# Mutating an antibody against an acyl carrier protein

The target is an acyl carrier protein from Nocardiopsaceae: MSEAYDLLVDRLTNQLGLDRDEIGPDMTFEELRLDSFAMVELGLMLHEELGVFLFEEFDPQTTLAQAAERMSHTTNESAQEQQ

The starting antibody Fv, with each chain numbered sequentially: VH: EVQLQQSGPELVKPGASVKMSCKASGYSFTAYNIHWVKQKPGQGLEWIGYINPYNDKTKYNEKFKGKATLTSDKSSSTAYMELSSLTSEDSAVYYCARQPSFKYWGQGTLVTVSA VL: DIVMTQSPATLSVTPGDRVSLSCRASQSIGISLHWYRQKSHESPRLLIKYASFLASGIPSRFSGSGSGSDFTLSINSVEPEDVGVYYCQNNHGLPYTFGSGTKLEIK

Predicted complex (target, then binder):
Amino acid sequence: MSEAYDLLVDRLTNQLGLDRDEIGPDMTFEELRLDSFAMVELGLMLHEELGVFLFEEFDPQTTLAQAAERMSHTTNESAQEQQ
Amino acid sequence: EVQLQQSGPELVKPGASVKMSCKASGYSFTAYNIHWVKQKPGQGLEWIGYINPYNDKTKYNEKFKGKATLTSDKSSSTAYMELSSLTSEDSAVYYCARQPSFKYWGQGTLVTVSA
Amino acid sequence: DIVMTQSPATLSVTPGDRVSLSCRASQSIGISLHWYRQKSHESPRLLIKYASFLASGIPSRFSGSGSGSDFTLSINSVEPEDVGVYYCQNNHGLPYTFGSGTKLEIK
């Protein structure tokens, strides 16, 4: 489990109220019943946490594993840019 | 640099099949879905479907179920589309593109179906 | 399927003109709307993502607005390189759908 995946699951459960027992890495946001409105909101919440603009990198067809990998990649790019 | 490099043009006969490729480089291949888009000459864009290279799950536009088959190969970072039972209606340029927000497109593969 | 309706079909302008292109979705799609420009014999190029966010490398003369079902792409001072067909794309739900395009021409 990556740190990014754990953070994503934490925000989905604690901020968006999803049941942790119903969340798996192969599920899409659509399968979790998140629409494009919720995707934008999630990305903005993660932006506050990570200091990067992520809502453009996710859509309802993105799996949680894909999202976590994108979060790790985008965070690294932002850290390099600031340095 | 993110690149999607597509296979070359195909001249094929009606009733045949064709398989084209989309080789990805410059990013983590399994982290993003590959989508396919059709454009008939002088016409607009039509979404065919996508493949998730992480788990090989696919989704298709209903119009292309039975026509298009999407696959991928993690070891070569390559996505494939096969079109079957070709007719003149399948003559088009076919693009691969990376989601979300289709920033990265392949250069297109021209398929010409001619007797 | 979400139908994307673009207008006008063709727009003939003079360099320096301010232009607006319209895109209407058959149902609300929030801000899940992208704009592309396709030049002759080229792949589409992303201009605007999520209705109003300028894609990297795109000149600031391009802007997007709207939410829900009505969207606008604006070019505040058209340049000759802007010739092409402009497509909007629903990114709210599957199947993804494109508008029929607006062809921008220079007189």
């Amino acid at each position: 489990m990556s740190e990014a995946y754990d953070l994503l699951v934490d925000r989905l459960t604690n901020q968006l109220g999803l049941d942790r027992d119903e969340i798996g890495p192969d599920m899409t946001f659509e399968e979790l019943r998140l629409d494009s409105f919720a995707m934008v909101e999630l990305g903005l919440m993660l932006h506050e946490e990570l200091g990067v603009f992520l809502f453009e990198e996710f859509d309802p067809q993105t799996t949680l594993a894909q999202a976590a990998e994108r979060m790790s990649h985008t965070t690294n790019e932002s850290a390099q840019e600031q340095q | 640099e993110v690149q999607l490099q597509q296979s070359g043009p195909e001249l094929v006969k009606p009733g045949a099949s064709v398989k084209m490729s989309c080789k990805a480089s410059g990013y983590s291949f399994t982290a993003y879905n590959i989508h396919w888009v059709k454009q008939k000459p002088g016409q607009g864009l039509e979404w065919i479907g996508y493949i998730n290279p992480y788990n090989d799950k696919t989704k298709y536009n209903e119009k292309f179920k039975g026509k298009a088959t999407l696959t991928s190969d993690k070891s070569s970072s390559t996505a494939y589309m096969e079109l079957s039972s070709l007719t003149s209606e399948d003559s088009a340029v076919y693009y691969c593109a990376r989601q979300p927000s289709f920033k990265y497109w392949g250069q297109g593969t021209l398929v010409t179906v001619s007797a | 399927d979400i139908v994307m309706t673009q207008s006008p079909a063709t727009l003939s302008v003079t360099p320096g003109d301010r232009v607006s292109l319209s895109c209407r979705a058959s149902q609300s799609i929030g801000i899940s709307l992208h704009w592309y420009r396709q030049k002759s014999h080229e792949s589409p190029r992303l201009l605007i993502k999520y209705a109003s966010f300028l894609a990297s490398g795109i000149p600031s003369r391009f802007s997007g607005s709207g939410s829900g079902s009505d969207f606008t792409l604006s070019i505040n001072s058209v340049e000759p390189e802007d010739v092409g067909v402009y497509y909007c794309q629903n990114n709210h739900g599957l199947p993804y759908t494109f508008g029929s395009g607006t062809k921008l021409e220079i007189k």

All structures and binding outcomes here are computed predictions, with no assay behind them.

## Design 1: light-chain H92S

The H92S change does not appreciably alter predicted affinity, so it is not kept. In CDR-L3, histidine hydrogen-bonds to target S36, while the smaller serine only grazes target E30 and P60. That bond appears dispensable.

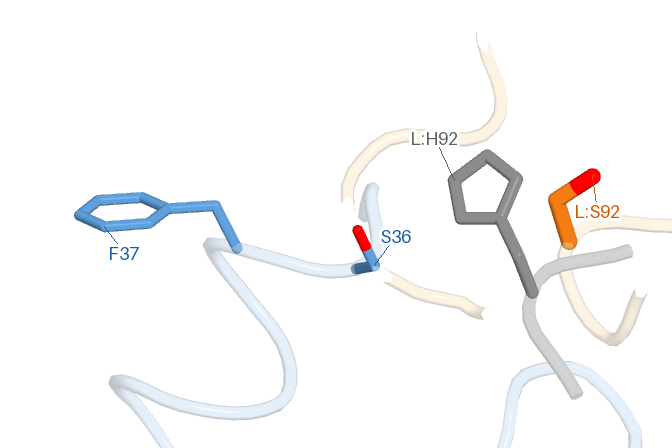
Light-chain H92S near target S36 and F37, with the old side chain gray, the new one orange and target residues blue. The close-ups each come from a single predicted structure, whose polar contacts are dashed; the description keeps to bonds found in a majority of the models.

## Design 2: light-chain N91D

N91D seems to enhance predicted affinity and joins the working design. This CDR-L3 asparagine only brushes target D59, and aspartate puts a like charge beside it, which would normally repel. Light-chain Y96 now packs against target Q61, which may compensate.

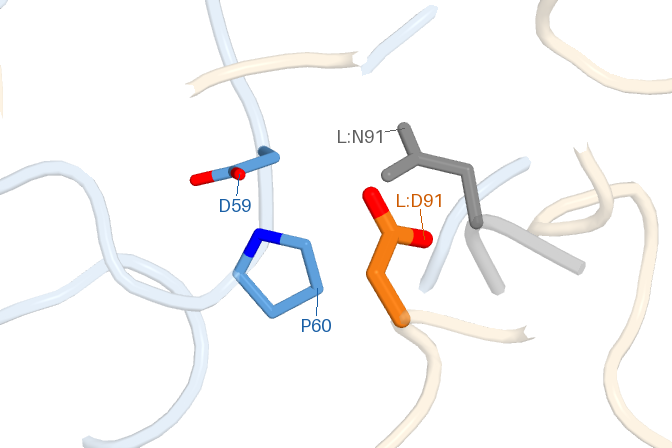
Light-chain N91D with target D59 and P60.

## Design 3: heavy-chain Y50S

My guess from the modelling is that Y50S weakens binding. The CDR-H2 tyrosine both packs against target Q61 and hydrogen-bonds to it, and serine seems too short for either job. Heavy-chain N33 also loses its hydrogen bond to that residue's backbone.

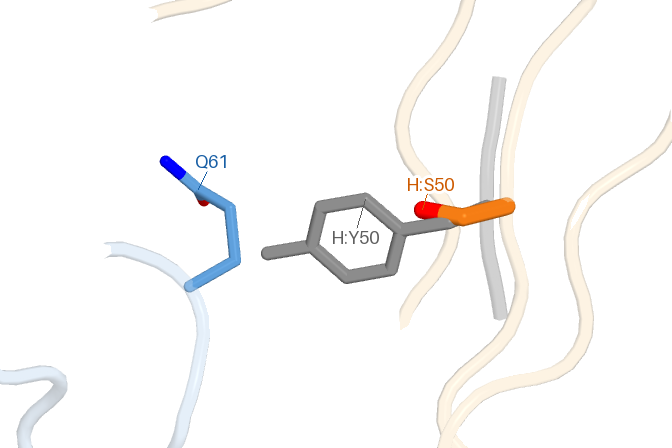
Heavy-chain Y50S with target Q61.

## Design 4: heavy-chain Y32L/Y50I

The Y32L/Y50I variant is predicted to bind much worse. Leucine in CDR-H1 still rests on target R70, and isoleucine on target Q61, but the tyrosines' hydrogen bonds to target E57 and Q61 are gone. Heavy-chain A31 and Q99 also lose hydrogen bonds. Greasy contact alone seems insufficient, though the blame cannot be divided between the mutations.

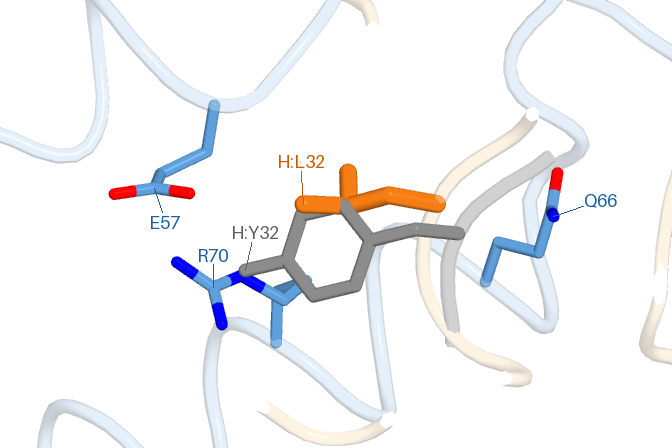
Heavy-chain Y32L with target E57, Q66 and R70.

## Design 5: light-chain I29H/L94H

What I29H/L94H does to predicted binding is reduce it sharply. Previously, I29 in CDR-L1 skimmed target S36, and L94 in CDR-L3 lay against target Q61. With polar histidines replacing these hydrophobic residues, the complex cannot be placed reliably, leaving no new contacts to interpret.

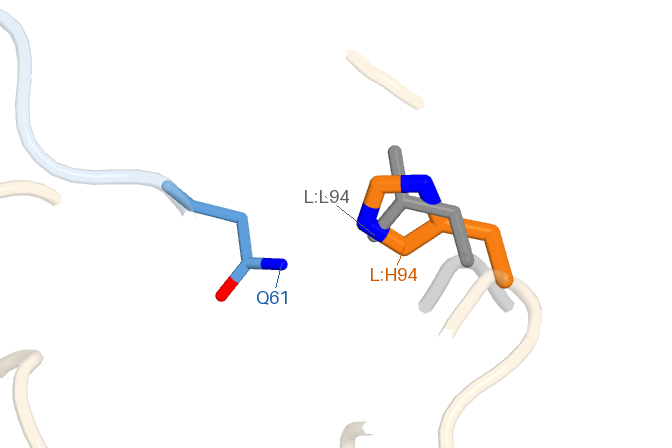
Light-chain L94H with target Q61.

## Design 6: heavy-chain Y50R

The Y50R change decreases predicted affinity. Arginine keeps a hydrogen bond to target Q61 but loses the packing. Together with the serine result, this suggests that tyrosine's flat ring matters, and that a polar tip alone cannot replace it.

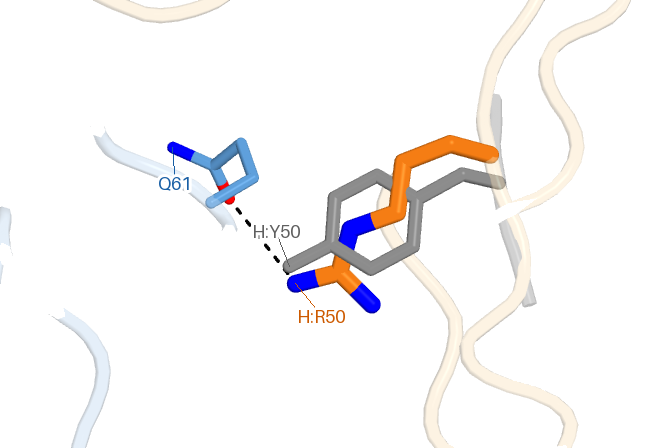
Heavy-chain Y50R with target Q61.

## Design 7: heavy-chain A31D

A31D seems to diminish predicted affinity. The CDR-H1 alanine nestles against target E69, where aspartate brings a like charge. The backbone hydrogen bond to target R70 survives and a bond to target H73 forms, but heavy-chain S28 loses its hydrogen bond to target E69.

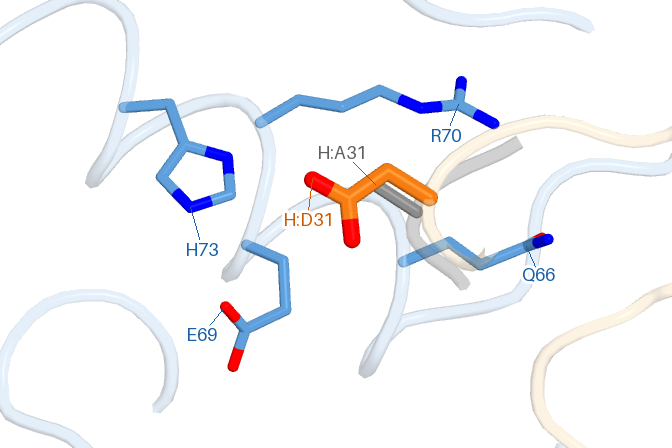
Heavy-chain A31D with target Q66, E69, R70 and H73.

## Design 8: heavy-chain Y54E / light-chain L94M

Going by the prediction, I expect Y54E/L94M to weaken binding. Methionine preserves leucine's packing on target Q61. In CDR-H2, glutamate gives up tyrosine's contact with target A65 and approaches the acidic target E69. That makes Y54E the likelier cause, although it is not tested alone.

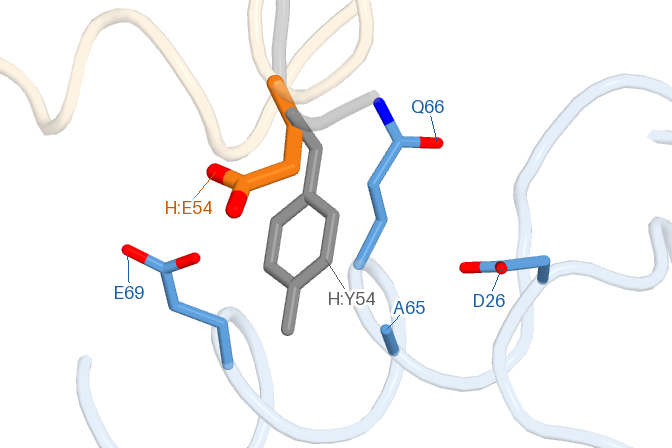
Heavy-chain Y54E with target D26, A65, Q66 and E69.

## Design 9: light-chain Y96F

The Y96F variant binds far worse in the model. This CDR-L3 ring sits against target Q61 with or without its hydroxyl, but the surrounding hydrogen bonds shift. Heavy-chain Y50 loses its bond to target Q61, and heavy-chain Q99 switches from target T62 to Q61. The hydroxyl may help organize this polar network.

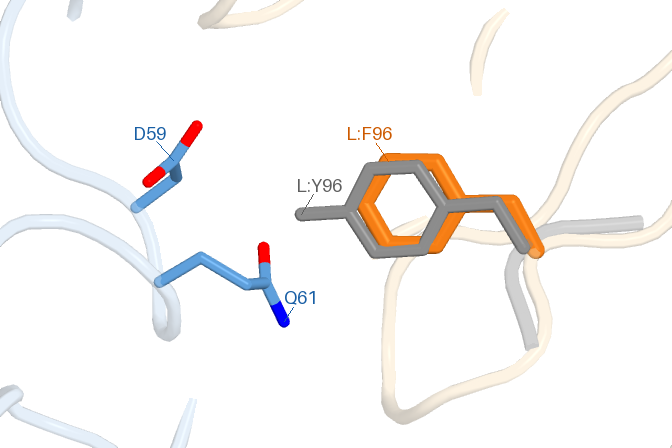
Light-chain Y96F with target D59 and Q61.

## Design 10: light-chain L94Q

What L94Q does to predicted binding is cut it severely. Leucine's packing on target Q61 gives way to a complex with no dependable arrangement. Since histidine here also accompanied an uncertain complex while methionine kept the contact, the position probably needs a hydrophobic side chain.

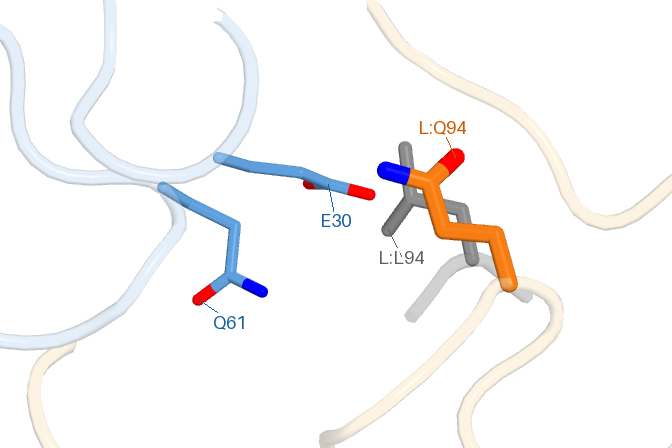
Light-chain L94Q with target E30 and Q61.

## Design 11: heavy-chain S101M

The S101M change leaves predicted affinity about where it was and is not carried forward. The CDR-H3 serine hardly reaches target E56, whereas methionine packs against it. Hydrophobic contact with a charged residue may offer little reward.

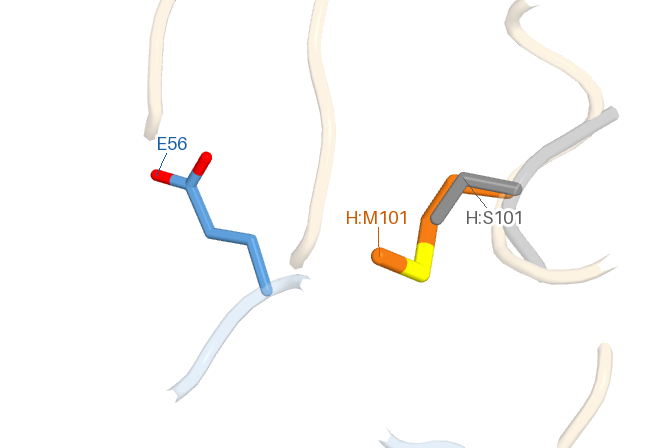
Heavy-chain S101M with target E56.

## Design 12: heavy-chain A31H

A31H appears to lower predicted affinity. Histidine retains alanine's contacts and adds a hydrogen bond to target E69, but heavy-chain S28 again loses its own bond there. Because histidine and aspartate share this effect, size may matter more than charge.

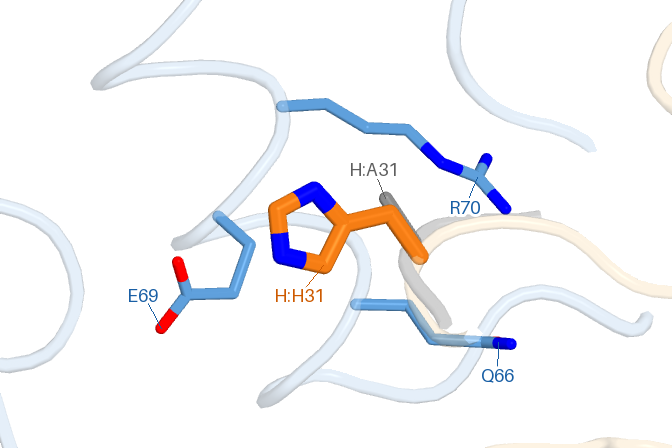
Heavy-chain A31H with target Q66, E69 and R70.

## Design 13: heavy-chain Q99D

My reading of the prediction is that Q99D strengthens binding, and it enters the working design. The CDR-H3 glutamine hydrogen-bonds to target D59 and T62 and packs against target D59 and Q61. Aspartate trades all this for a salt bridge with target R70. The charge pairing apparently outweighs both those losses and the like charge of nearby target D59.

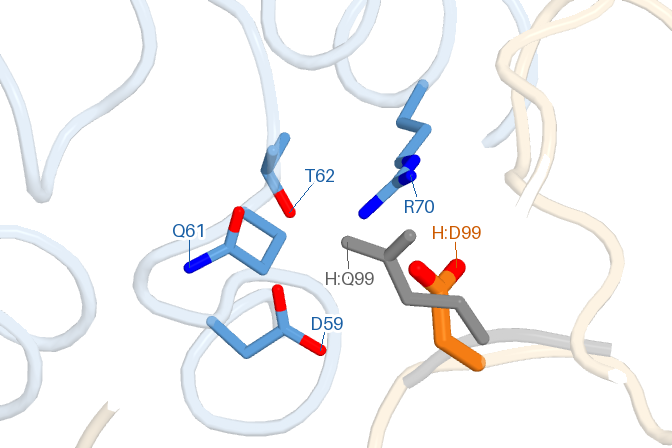
Heavy-chain Q99D with target D59, Q61, T62 and R70.

## Design 14: heavy-chain N52F / light-chain Y96R

The N52F/Y96R variant is expected to bind far worse. Phenylalanine cannot make the hydrogen bond from N52, in CDR-H2, to target Q66, and arginine replaces the ring lying against target Q61. No trustworthy complex emerges, and either mutation could be responsible.

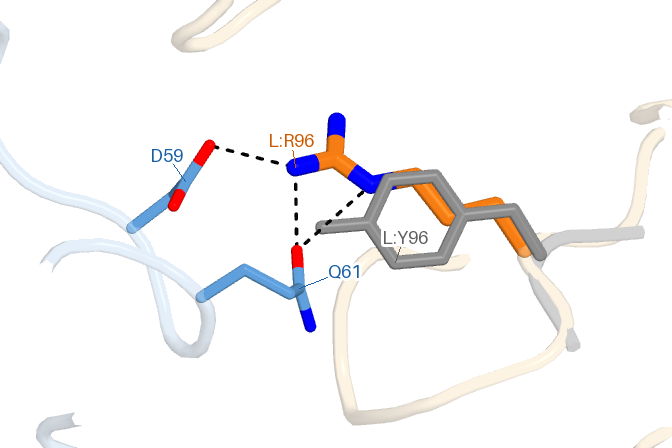
Light-chain Y96R with target D59 and Q61.

## Design 15: heavy-chain F102L / light-chain S32N

What F102L/S32N does to predicted binding is improve it, and both mutations join the working design. Neither side chain at CDR-H3 position 102 holds a target contact. In CDR-L1, asparagine brushes target S36 as serine did, and now target P60 too.

Elsewhere, heavy-chain N55 gains packing on target D26, and light-chain F53 shifts from target F55 to E56. The benefit may be indirect and cannot be assigned to either mutation.

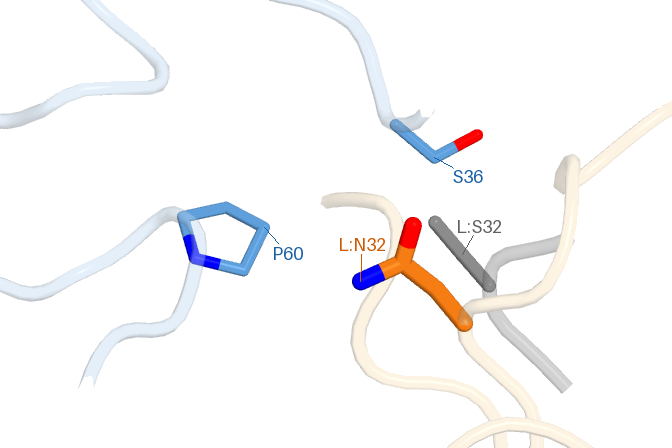
Light-chain S32N with target S36 and P60.

## Design 16: light-chain K49G

The K49G change has little effect on predicted affinity and is set aside. Glycine removes this framework lysine's packing and salt bridge with target E56, and heavy-chain N55 lets go of target D26. Light-chain F53 gains contact with the target's F53 and F55, perhaps offsetting the losses.

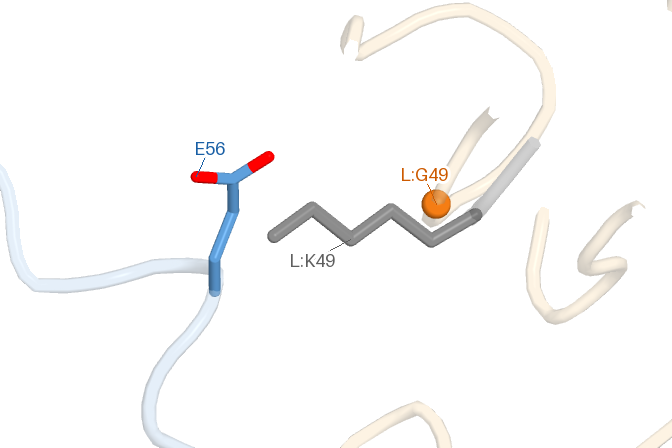
Light-chain K49G with target E56.

## Design 17: heavy-chain K103Q / light-chain H92K

K103Q/H92K seems to reduce predicted affinity. Position 103 in CDR-H3 makes no lasting target contact before or after, and position 92 still only skims target E30 and P60. Farther away, heavy-chain T30 loses its backbone hydrogen bond to target Q66, and heavy-chain N55 its packing on target D26. The mutated residues' own contacts don't explain the result.

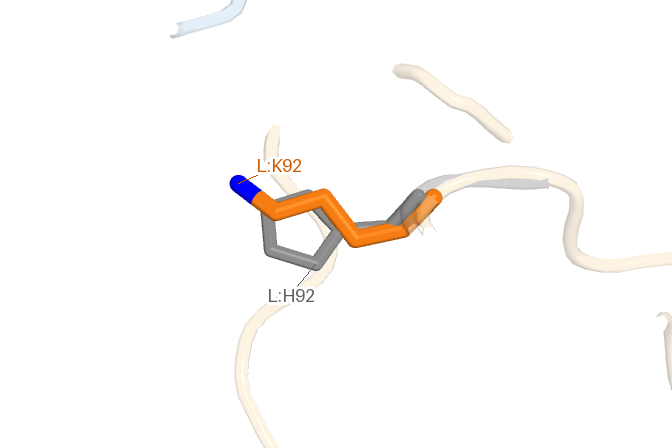
Light-chain H92K, with no target residue close enough to be drawn.

## Design 18: heavy-chain A31E / light-chain N32Y

My guess from the model is that A31E/N32Y weakens binding. Tyrosine turns a glancing contact with target P60 into packing. Glutamate keeps alanine's contacts and hydrogen-bonds to target H73, but sets a like charge by target E69. Heavy-chain S28 again loses its bond there, and heavy-chain Y32 its bond to target E57. Earlier results cast suspicion on A31E without clearing N32Y.

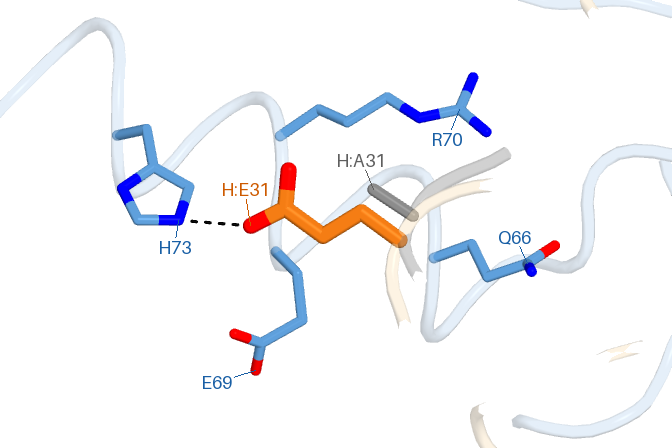
Heavy-chain A31E with target Q66, E69, R70 and H73.

## What this target wants

The best overall is design 15, carrying heavy-chain Q99D/F102L and light-chain S32N/N91D. It has a confidently modelled interface and is predicted to bind far better than the start.

Its sequence: VH: EVQLQQSGPELVKPGASVKMSCKASGYSFTAYNIHWVKQKPGQGLEWIGYINPYNDKTKYNEKFKGKATLTSDKSSSTAYMELSSLTSEDSAVYYCARDPSLKYWGQGTLVTVSA VL: DIVMTQSPATLSVTPGDRVSLSCRASQSIGINLHWYRQKSHESPRLLIKYASFLASGIPSRFSGSGSGSDFTLSINSVEPEDVGVYYCQNDHGLPYTFGSGTKLEIK

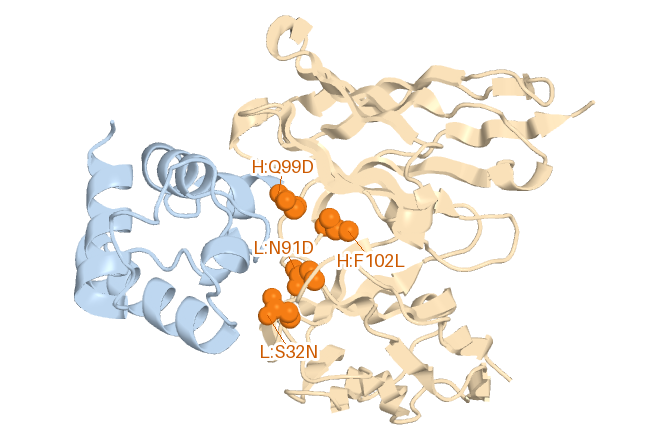
The final complex, with the target pale blue, the binder pale orange and side chains that differ from the start as orange spheres.

The predictions favor surrounding target Q61 with tyrosines at heavy-chain 50 and light-chain 96, plus hydrophobic leucine at light-chain 94. They favor aspartate at heavy-chain 99, paired with target R70, and at light-chain 91, for less clear reasons. Heavy-chain 31 does best as a small alanine, which leaves heavy-chain S28 bonded to target E69.

Heavy-chain Y32, N52 and Y54, facing target E57, Q66 and A65 respectively, look worth keeping, though they were only changed in pairs. The same caveat applies to the adopted heavy-chain L102 and light-chain N32. Light-chain 49 and heavy-chain 101, near target E56, appear more forgiving.

The predictions argue against removing the tyrosine rings or hydroxyls around target Q61, making light-chain 94 polar, or placing bulky or acidic side chains beside target E69.